# Substitutions in a helical minibinder against an S23 ribosomal protein

The helical face of this S23 ribosomal protein, from the Terrabacteria group, posed a mixed chemical problem. Aromatic and aliphatic side chains lay among acids, lysines and asparagines, so a binder had to cover greasy patches while satisfying their polar neighbours.

Target sequence: MNNKFLLANEIKNFILSLDSILINYPKKDIIIKKRIINTSFELLELVYLANNKIDNKENIKYECLSKISMIDFYFEYSYKKNYISLKNLNTYIFNLTKINKMLHGWINNEL

Starting 67-residue minibinder: MLTKKEKREKVLEIFRKYGKAYSEEVDEFDRKTAGEESPSDEEISAQRERTRKINRKYMRLIEEVRS

Co-folded model of the target and the binder:
């Protein structure tokens, strides 16, 4: 019961905090900023979708892992391009790591 | 050659091991850094490399079953 709400809440908090750090993207790479935001919303949407569906949960949960992997890459790309600081990279990767642990718990408890 | 059902069962077992390995890494990191106000950038970077190795290992195992 609590794991799904905790997971969704942590993803929401992650999303709500993104605006403060995604401020230094040039127009040529604005798509990477948009991908971070959109992929984070898609992760949240997949968690809600799995709550409302009985079938295809395995595929939905696998997609969640893929979304986290892509977000990790977008943050790495952003850091290497100097759009975000090392401190911001590590803060958000640490938060993403916590979300990923919760996601693994949810995947294995509901398979 | 594995059946579709056998492949699915193998993938589910890989996910269980994956989740266990990932959780153990996070829990061990939290235990090691519990005496600190917050983990250092070096500690977080090292943890990220360890979790990336876990991710690569288990995603490759899943791909091998599906291929």

All structures and binding outcomes here were computed, not measured. Each mutant was compared with the parent, meaning the best design up to that point. Residues belong to the binder unless marked as the target's.

## p.Asp30Glu and p.Ile62Ala

For this mutant, predicted binding strength shrank sharply. Asp30 in helix 1 had formed a salt bridge with target Lys98, which the longer glutamate did not maintain. Ile62 in helix 2 had rested against target Tyr62, which alanine hardly reached. Contacts with target Leu111, Phe94 and Asn90 were also lost elsewhere. Either substitution could have been responsible.

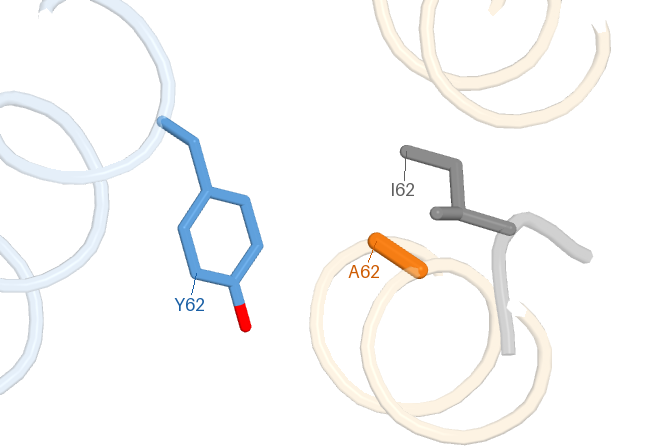
The p.Ile62Ala site, with the old side chain gray, the new one orange and target Tyr62 blue. Each close-up shows one of several predicted models, with close polar atoms joined by dashes; the discussion ignores those that don't recur across predictions.

## p.Arg8Asn

With p.Arg8Asn, predicted binding was greatly diminished. Arg8 in helix 1 had only grazed target Glu58, yet the mutant could not be placed reliably on the target. Long-range charge attraction may have mattered, but so slight a contact did not explain the loss.

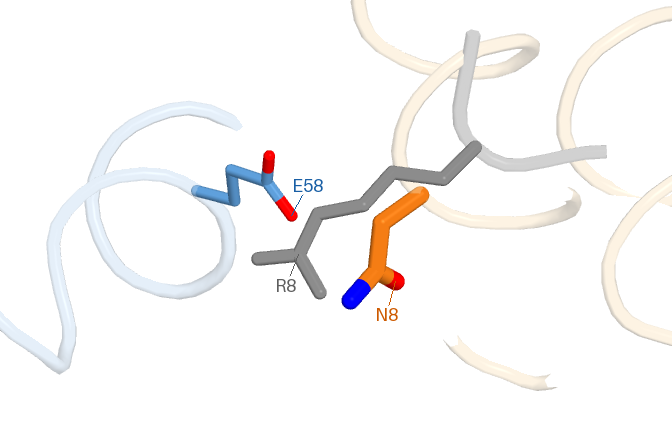
The p.Arg8Asn substitution beside target Glu58.

## p.Arg8Tyr and p.Asp41Glu

In silico, this pair lowered affinity steeply. Asp41 in helix 2 had touched target Leu86 and hydrogen-bonded to target Asn90, whereas the mutant had no dependable binding mode. An extra methylene could have disturbed those bonds, but Arg8 was removed too, and replacing it alone had already been costly.

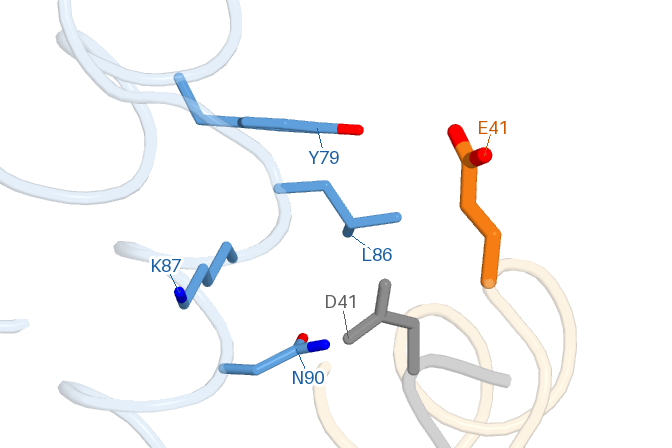
The p.Asp41Glu substitution among target Tyr79, Leu86, Lys87 and Asn90.

## p.Phe15Leu and p.Arg66Asp

When these substitutions were modelled, the complex was strongly destabilized. In helix 1, Leu15 kept the backbone hydrogen bond to target Asn108 but lost phenylalanine's packing against target Tyr62 and Leu65. In helix 2, Asp66 gave up arginine's faint contact with target Tyr62. The binder also shifted, shedding contacts with target Glu58, Phe94 and Asn90. The effects of lost bulk and reversed charge could not be separated.

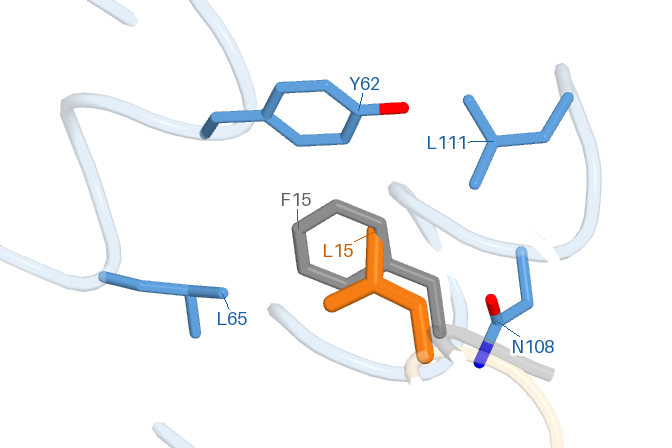
The p.Phe15Leu substitution with target Tyr62, Leu65, Asn108 and Leu111.

## p.Asp30Tyr

Introducing p.Asp30Tyr greatly decreased predicted affinity, and no credible complex emerged. A bulky, neutral ring could not reproduce the salt bridge to target Lys98. Together with the earlier glutamate mutant, this hinted that both charge and length mattered here.

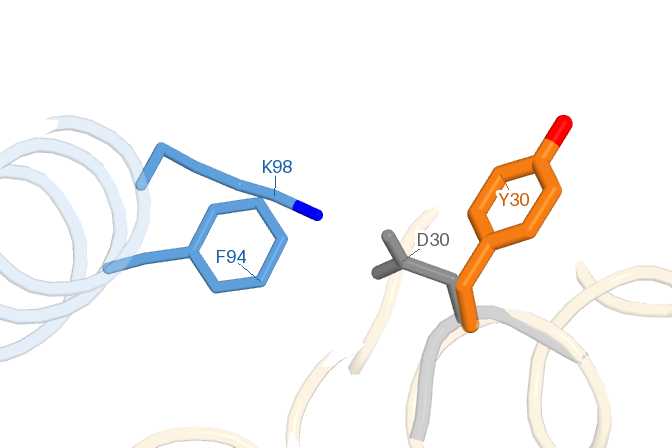
The p.Asp30Tyr mutant laid onto the parent's pose, near target Phe94 and Lys98.

## p.Asp27Glu

The p.Asp27Glu mutant was predicted to bind far worse. Asp27 in helix 1 had paired with target Lys101, and with glutamate the binder's placement became uncertain. Since the charge was unchanged, the extra reach or flexibility was the likely problem.

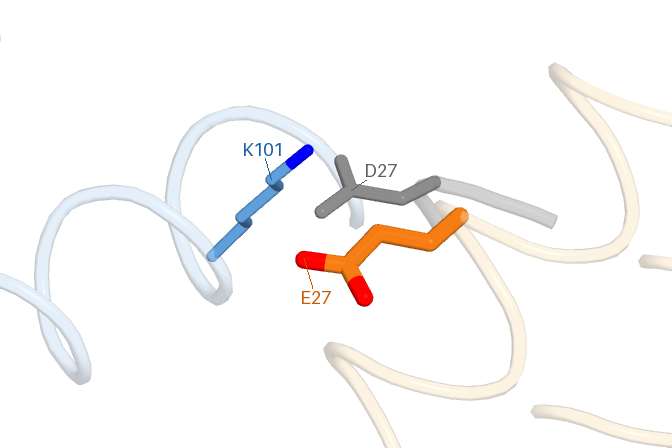
The p.Asp27Glu substitution beside target Lys101.

## p.Arg16Lys

For p.Arg16Lys, predicted binding strength grew, and this mutant became the parent. Both arginine and lysine at this helix 1 position merely brushed target Asn108. A smaller amine replaced the guanidinium while keeping the charge, but the contacts did not account for the gain.

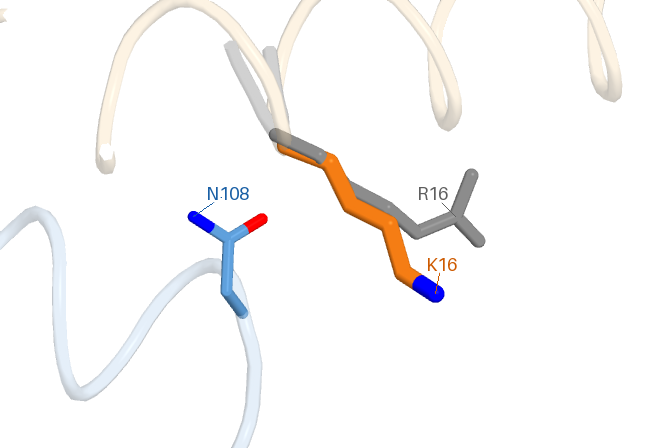
The p.Arg16Lys substitution beside target Asn108.

## p.Arg8Glu and p.Lys16Leu

In this mutant, computed binding was severely diminished, with no trustworthy arrangement of the chains. In the new parent, Arg8 had formed a salt bridge with target Glu58, so glutamate plausibly turned attraction into repulsion. Leucine simultaneously removed the charge near target Asn108, leaving the cause unresolved.

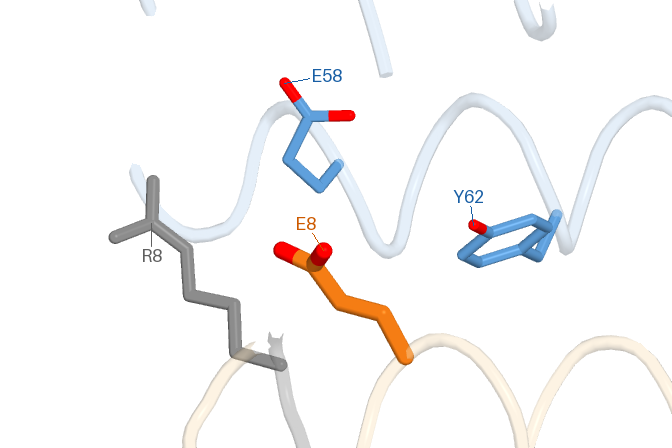
The p.Arg8Glu substitution with target Glu58 and Tyr62.

## p.Tyr18Trp

In silico, p.Tyr18Trp lowered affinity. In helix 1, tryptophan retained tyrosine's contacts with target Leu65 and His104 and added target Tyr62. However, Ile44, Met59 and Arg66 lost their packing against target Phe94, Leu65 and Tyr62, respectively. The larger ring may have gained its contact at the expense of the overall fit.

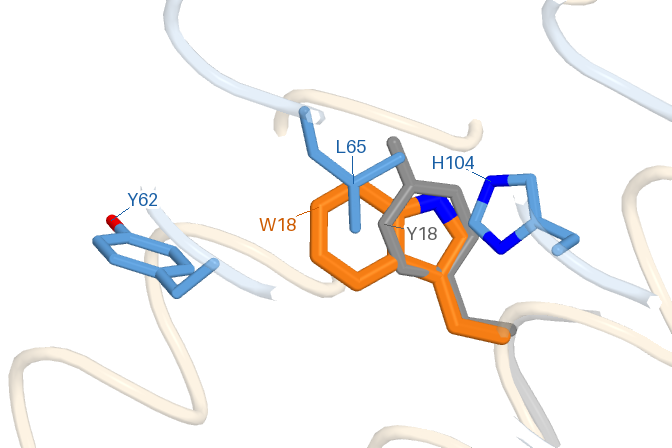
The p.Tyr18Trp substitution with target Tyr62, Leu65 and His104.

## p.Met59Arg and p.Glu63Tyr

When this helix 2 pair was modelled, the complex was destabilized. Met59 had covered target Tyr62 and Leu65, while Glu63 had lain against that same tyrosine and hydrogen-bonded to it. Neither replacement held a lasting contact, and Tyr18, Ile62 and Arg66 each lost an interaction. Arginine may have suited the greasy patch poorly, though it was not tested alone.

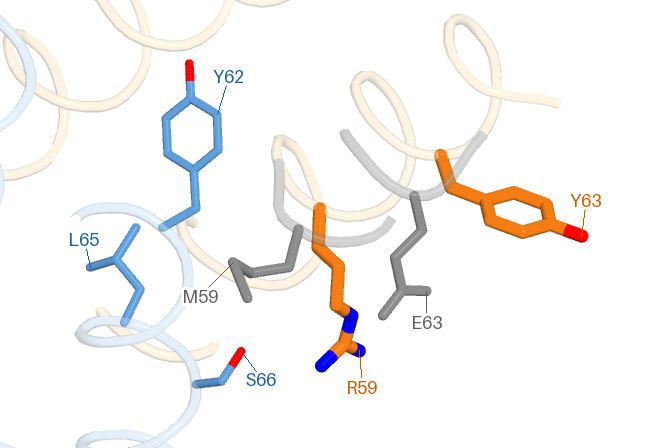
The p.Met59Arg and p.Glu63Tyr substitutions with target Tyr62, Leu65 and Ser66.

## p.Phe15Leu and p.Met59Phe

This mutant was predicted to bind about equally well, and the parent was retained. Leu15 kept its backbone bond to target Asn108 but lost packing with target Tyr62, Leu65 and Ile107. Phe59 held target Leu65 but not target Tyr62. The new ring might have compensated for the missing one, although the contacts did not explain the tie.

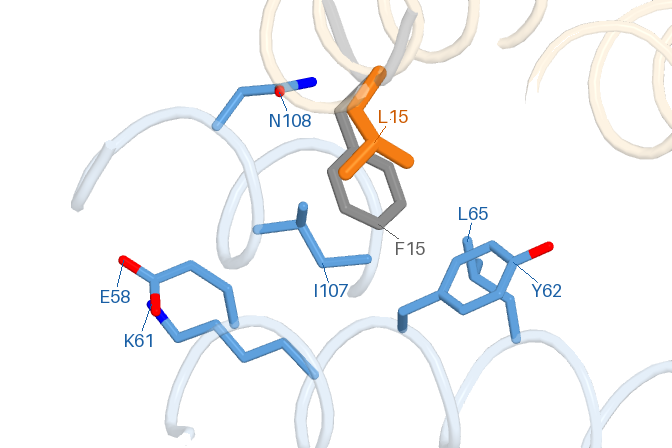
The p.Phe15Leu substitution among target Glu58, Lys61, Tyr62, Leu65, Ile107 and Asn108.

## p.Phe29Asn

Introducing p.Phe29Asn decreased predicted affinity. Phe29 in helix 1 had leaned on target Phe94, whereas the small, polar asparagine found no stable partner. Ile44 also lost hold of that target ring. New contacts elsewhere, including a salt bridge from Arg52 to target Asp72, apparently did not make up for uncovering it.

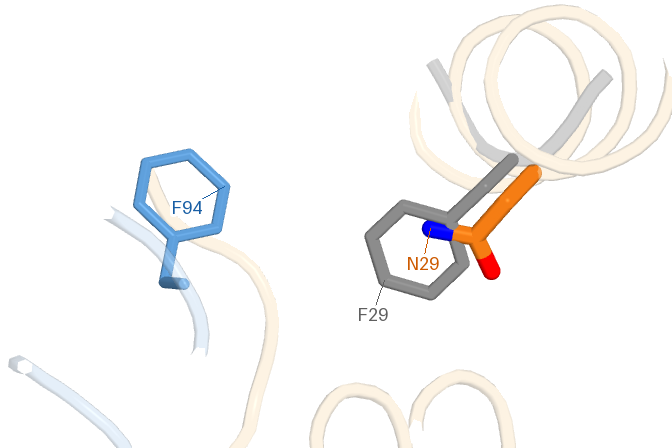
The p.Phe29Asn substitution beside target Phe94.

## p.Lys16Arg and p.Tyr22Thr

For this mutant, predicted binding strength shrank drastically, and no reliable complex was found. Tyr22 in helix 1 had nestled among target Thr97, Asn100, Lys101 and His104, hydrogen-bonding to the asparagine. Threonine was probably too short to do likewise. Arg16 had allowed a defined complex in the starting design, so suspicion fell on position 22, although the reversion also undid an earlier gain.

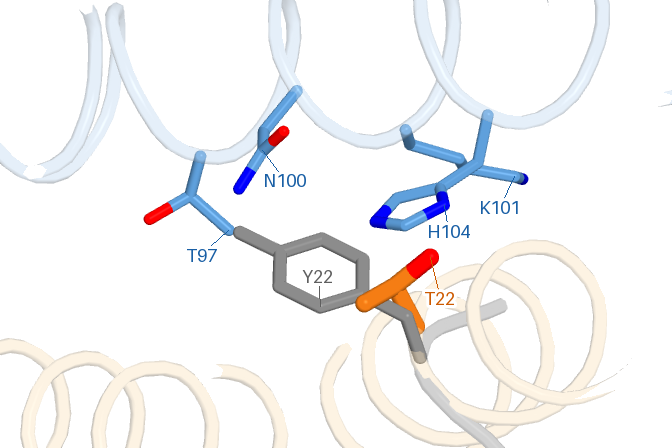
The p.Tyr22Thr substitution laid onto the parent's pose, with target Thr97, Asn100, Lys101 and His104.

## p.Tyr18Phe and p.Arg48Glu

In silico, this pair lowered affinity sharply and left the binding mode undefined. Arg48 in helix 2 had bridged target Asp72 and Glu76 while touching target Ile93, so glutamate would have faced two like charges. That seemed more disruptive than removing the hydroxyl from Tyr18, near target Leu65 and His104, but neither change was isolated.

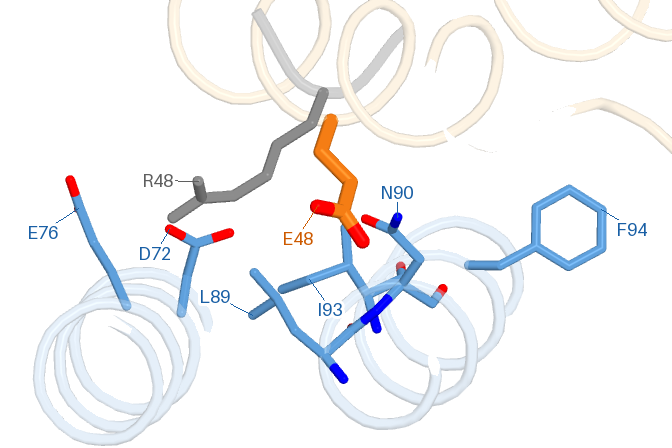
The p.Arg48Glu substitution laid onto the parent's pose, with target residues including Asp72, Glu76 and Ile93.

## p.Val11Ile and p.Arg66Lys

When this pair was modelled, the complex was stabilized, and both substitutions joined Lys16 in the parent. Position 11 in helix 1 had no persistent target contact before or after. Lys66 preserved the hydrogen bond to target Asn59 but gave up packing against target Tyr62. Elsewhere, Phe15 gained target Lys61 and Met59 gained target Ser66, while Phe29 lost target Phe94. The helices may have settled slightly differently, through either substitution or both.

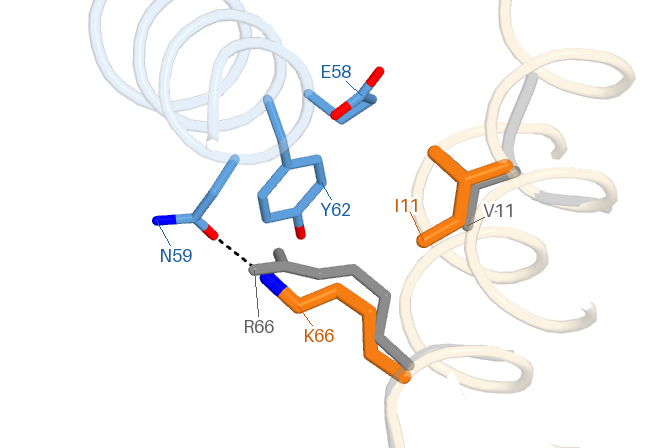
The p.Arg66Lys and p.Val11Ile substitutions with target Glu58, Asn59 and Tyr62.

## p.Lys16Ser

Introducing p.Lys16Ser greatly decreased predicted affinity. Lys16 had by now made a backbone hydrogen bond to target Asn108, whereas the mutant had no convincing placement. Serine could in principle make that bond too, so lost charge or weaker helix propensity seemed likelier causes.

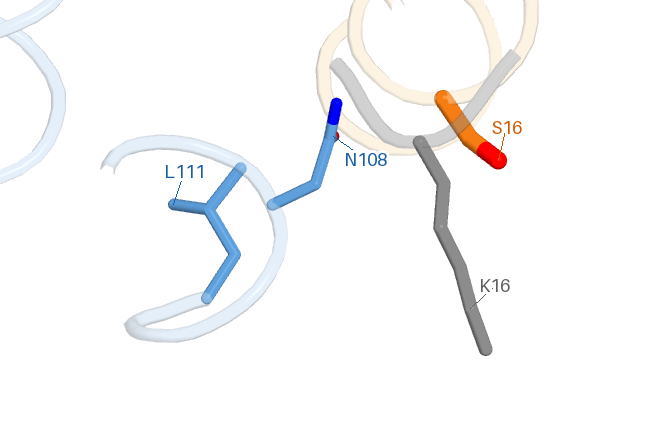
The p.Lys16Ser substitution with target Asn108 and Leu111.

## The design with p.Val11Ile, p.Arg16Lys and p.Arg66Lys

The best design carried these three conservative substitutions. It was predicted to bind far better than the start, with a confidently modelled interface.

Final sequence: MLTKKEKREKILEIFKKYGKAYSEEVDEFDRKTAGEESPSDEEISAQRERTRKINRKYMRLIEEVKS

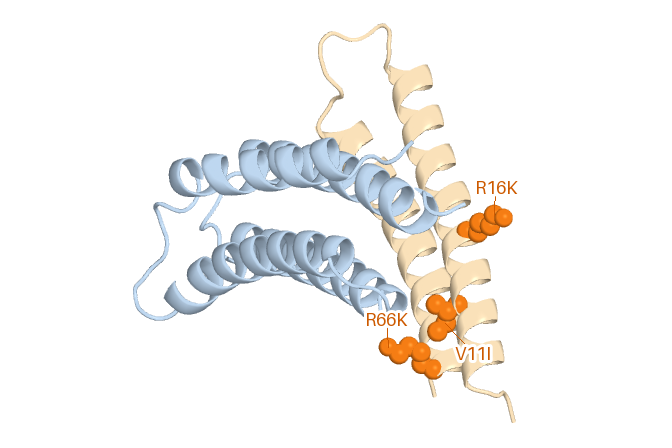
The whole final complex, with the target pale blue, the binder pale orange and the side chains changed from the start as orange spheres.

## What the predictions favored

The predictions favored a hydrophobic centre, with Phe15, Tyr18, Met59 and Ile62 around target Tyr62 and Leu65, and Tyr22 reaching target Asn100 and His104. Leucine at 15 was tolerated alongside phenylalanine at 59. Position 29 did better with phenylalanine than asparagine, although its contact with target Phe94 did not persist.

Around that centre, they favored matched polar groups: Arg48 and Arg52 at the target's Asp72 and Glu76 patch, Arg8 near target Glu58, and short aspartates at 27, 30 and 41, toward target Lys101, Lys98 and Asn90. Lysine was the best residue tried at 16, and Ile11 with Lys66 helped as a pair.

They disfavored lengthening Asp27, enlarging Tyr18, putting tyrosine at 30, and placing small neutral residues at 8 or 16. On the weaker evidence of double mutants, they also argued against acids at 8 or 48, a charge at 59 and a short side chain at 22.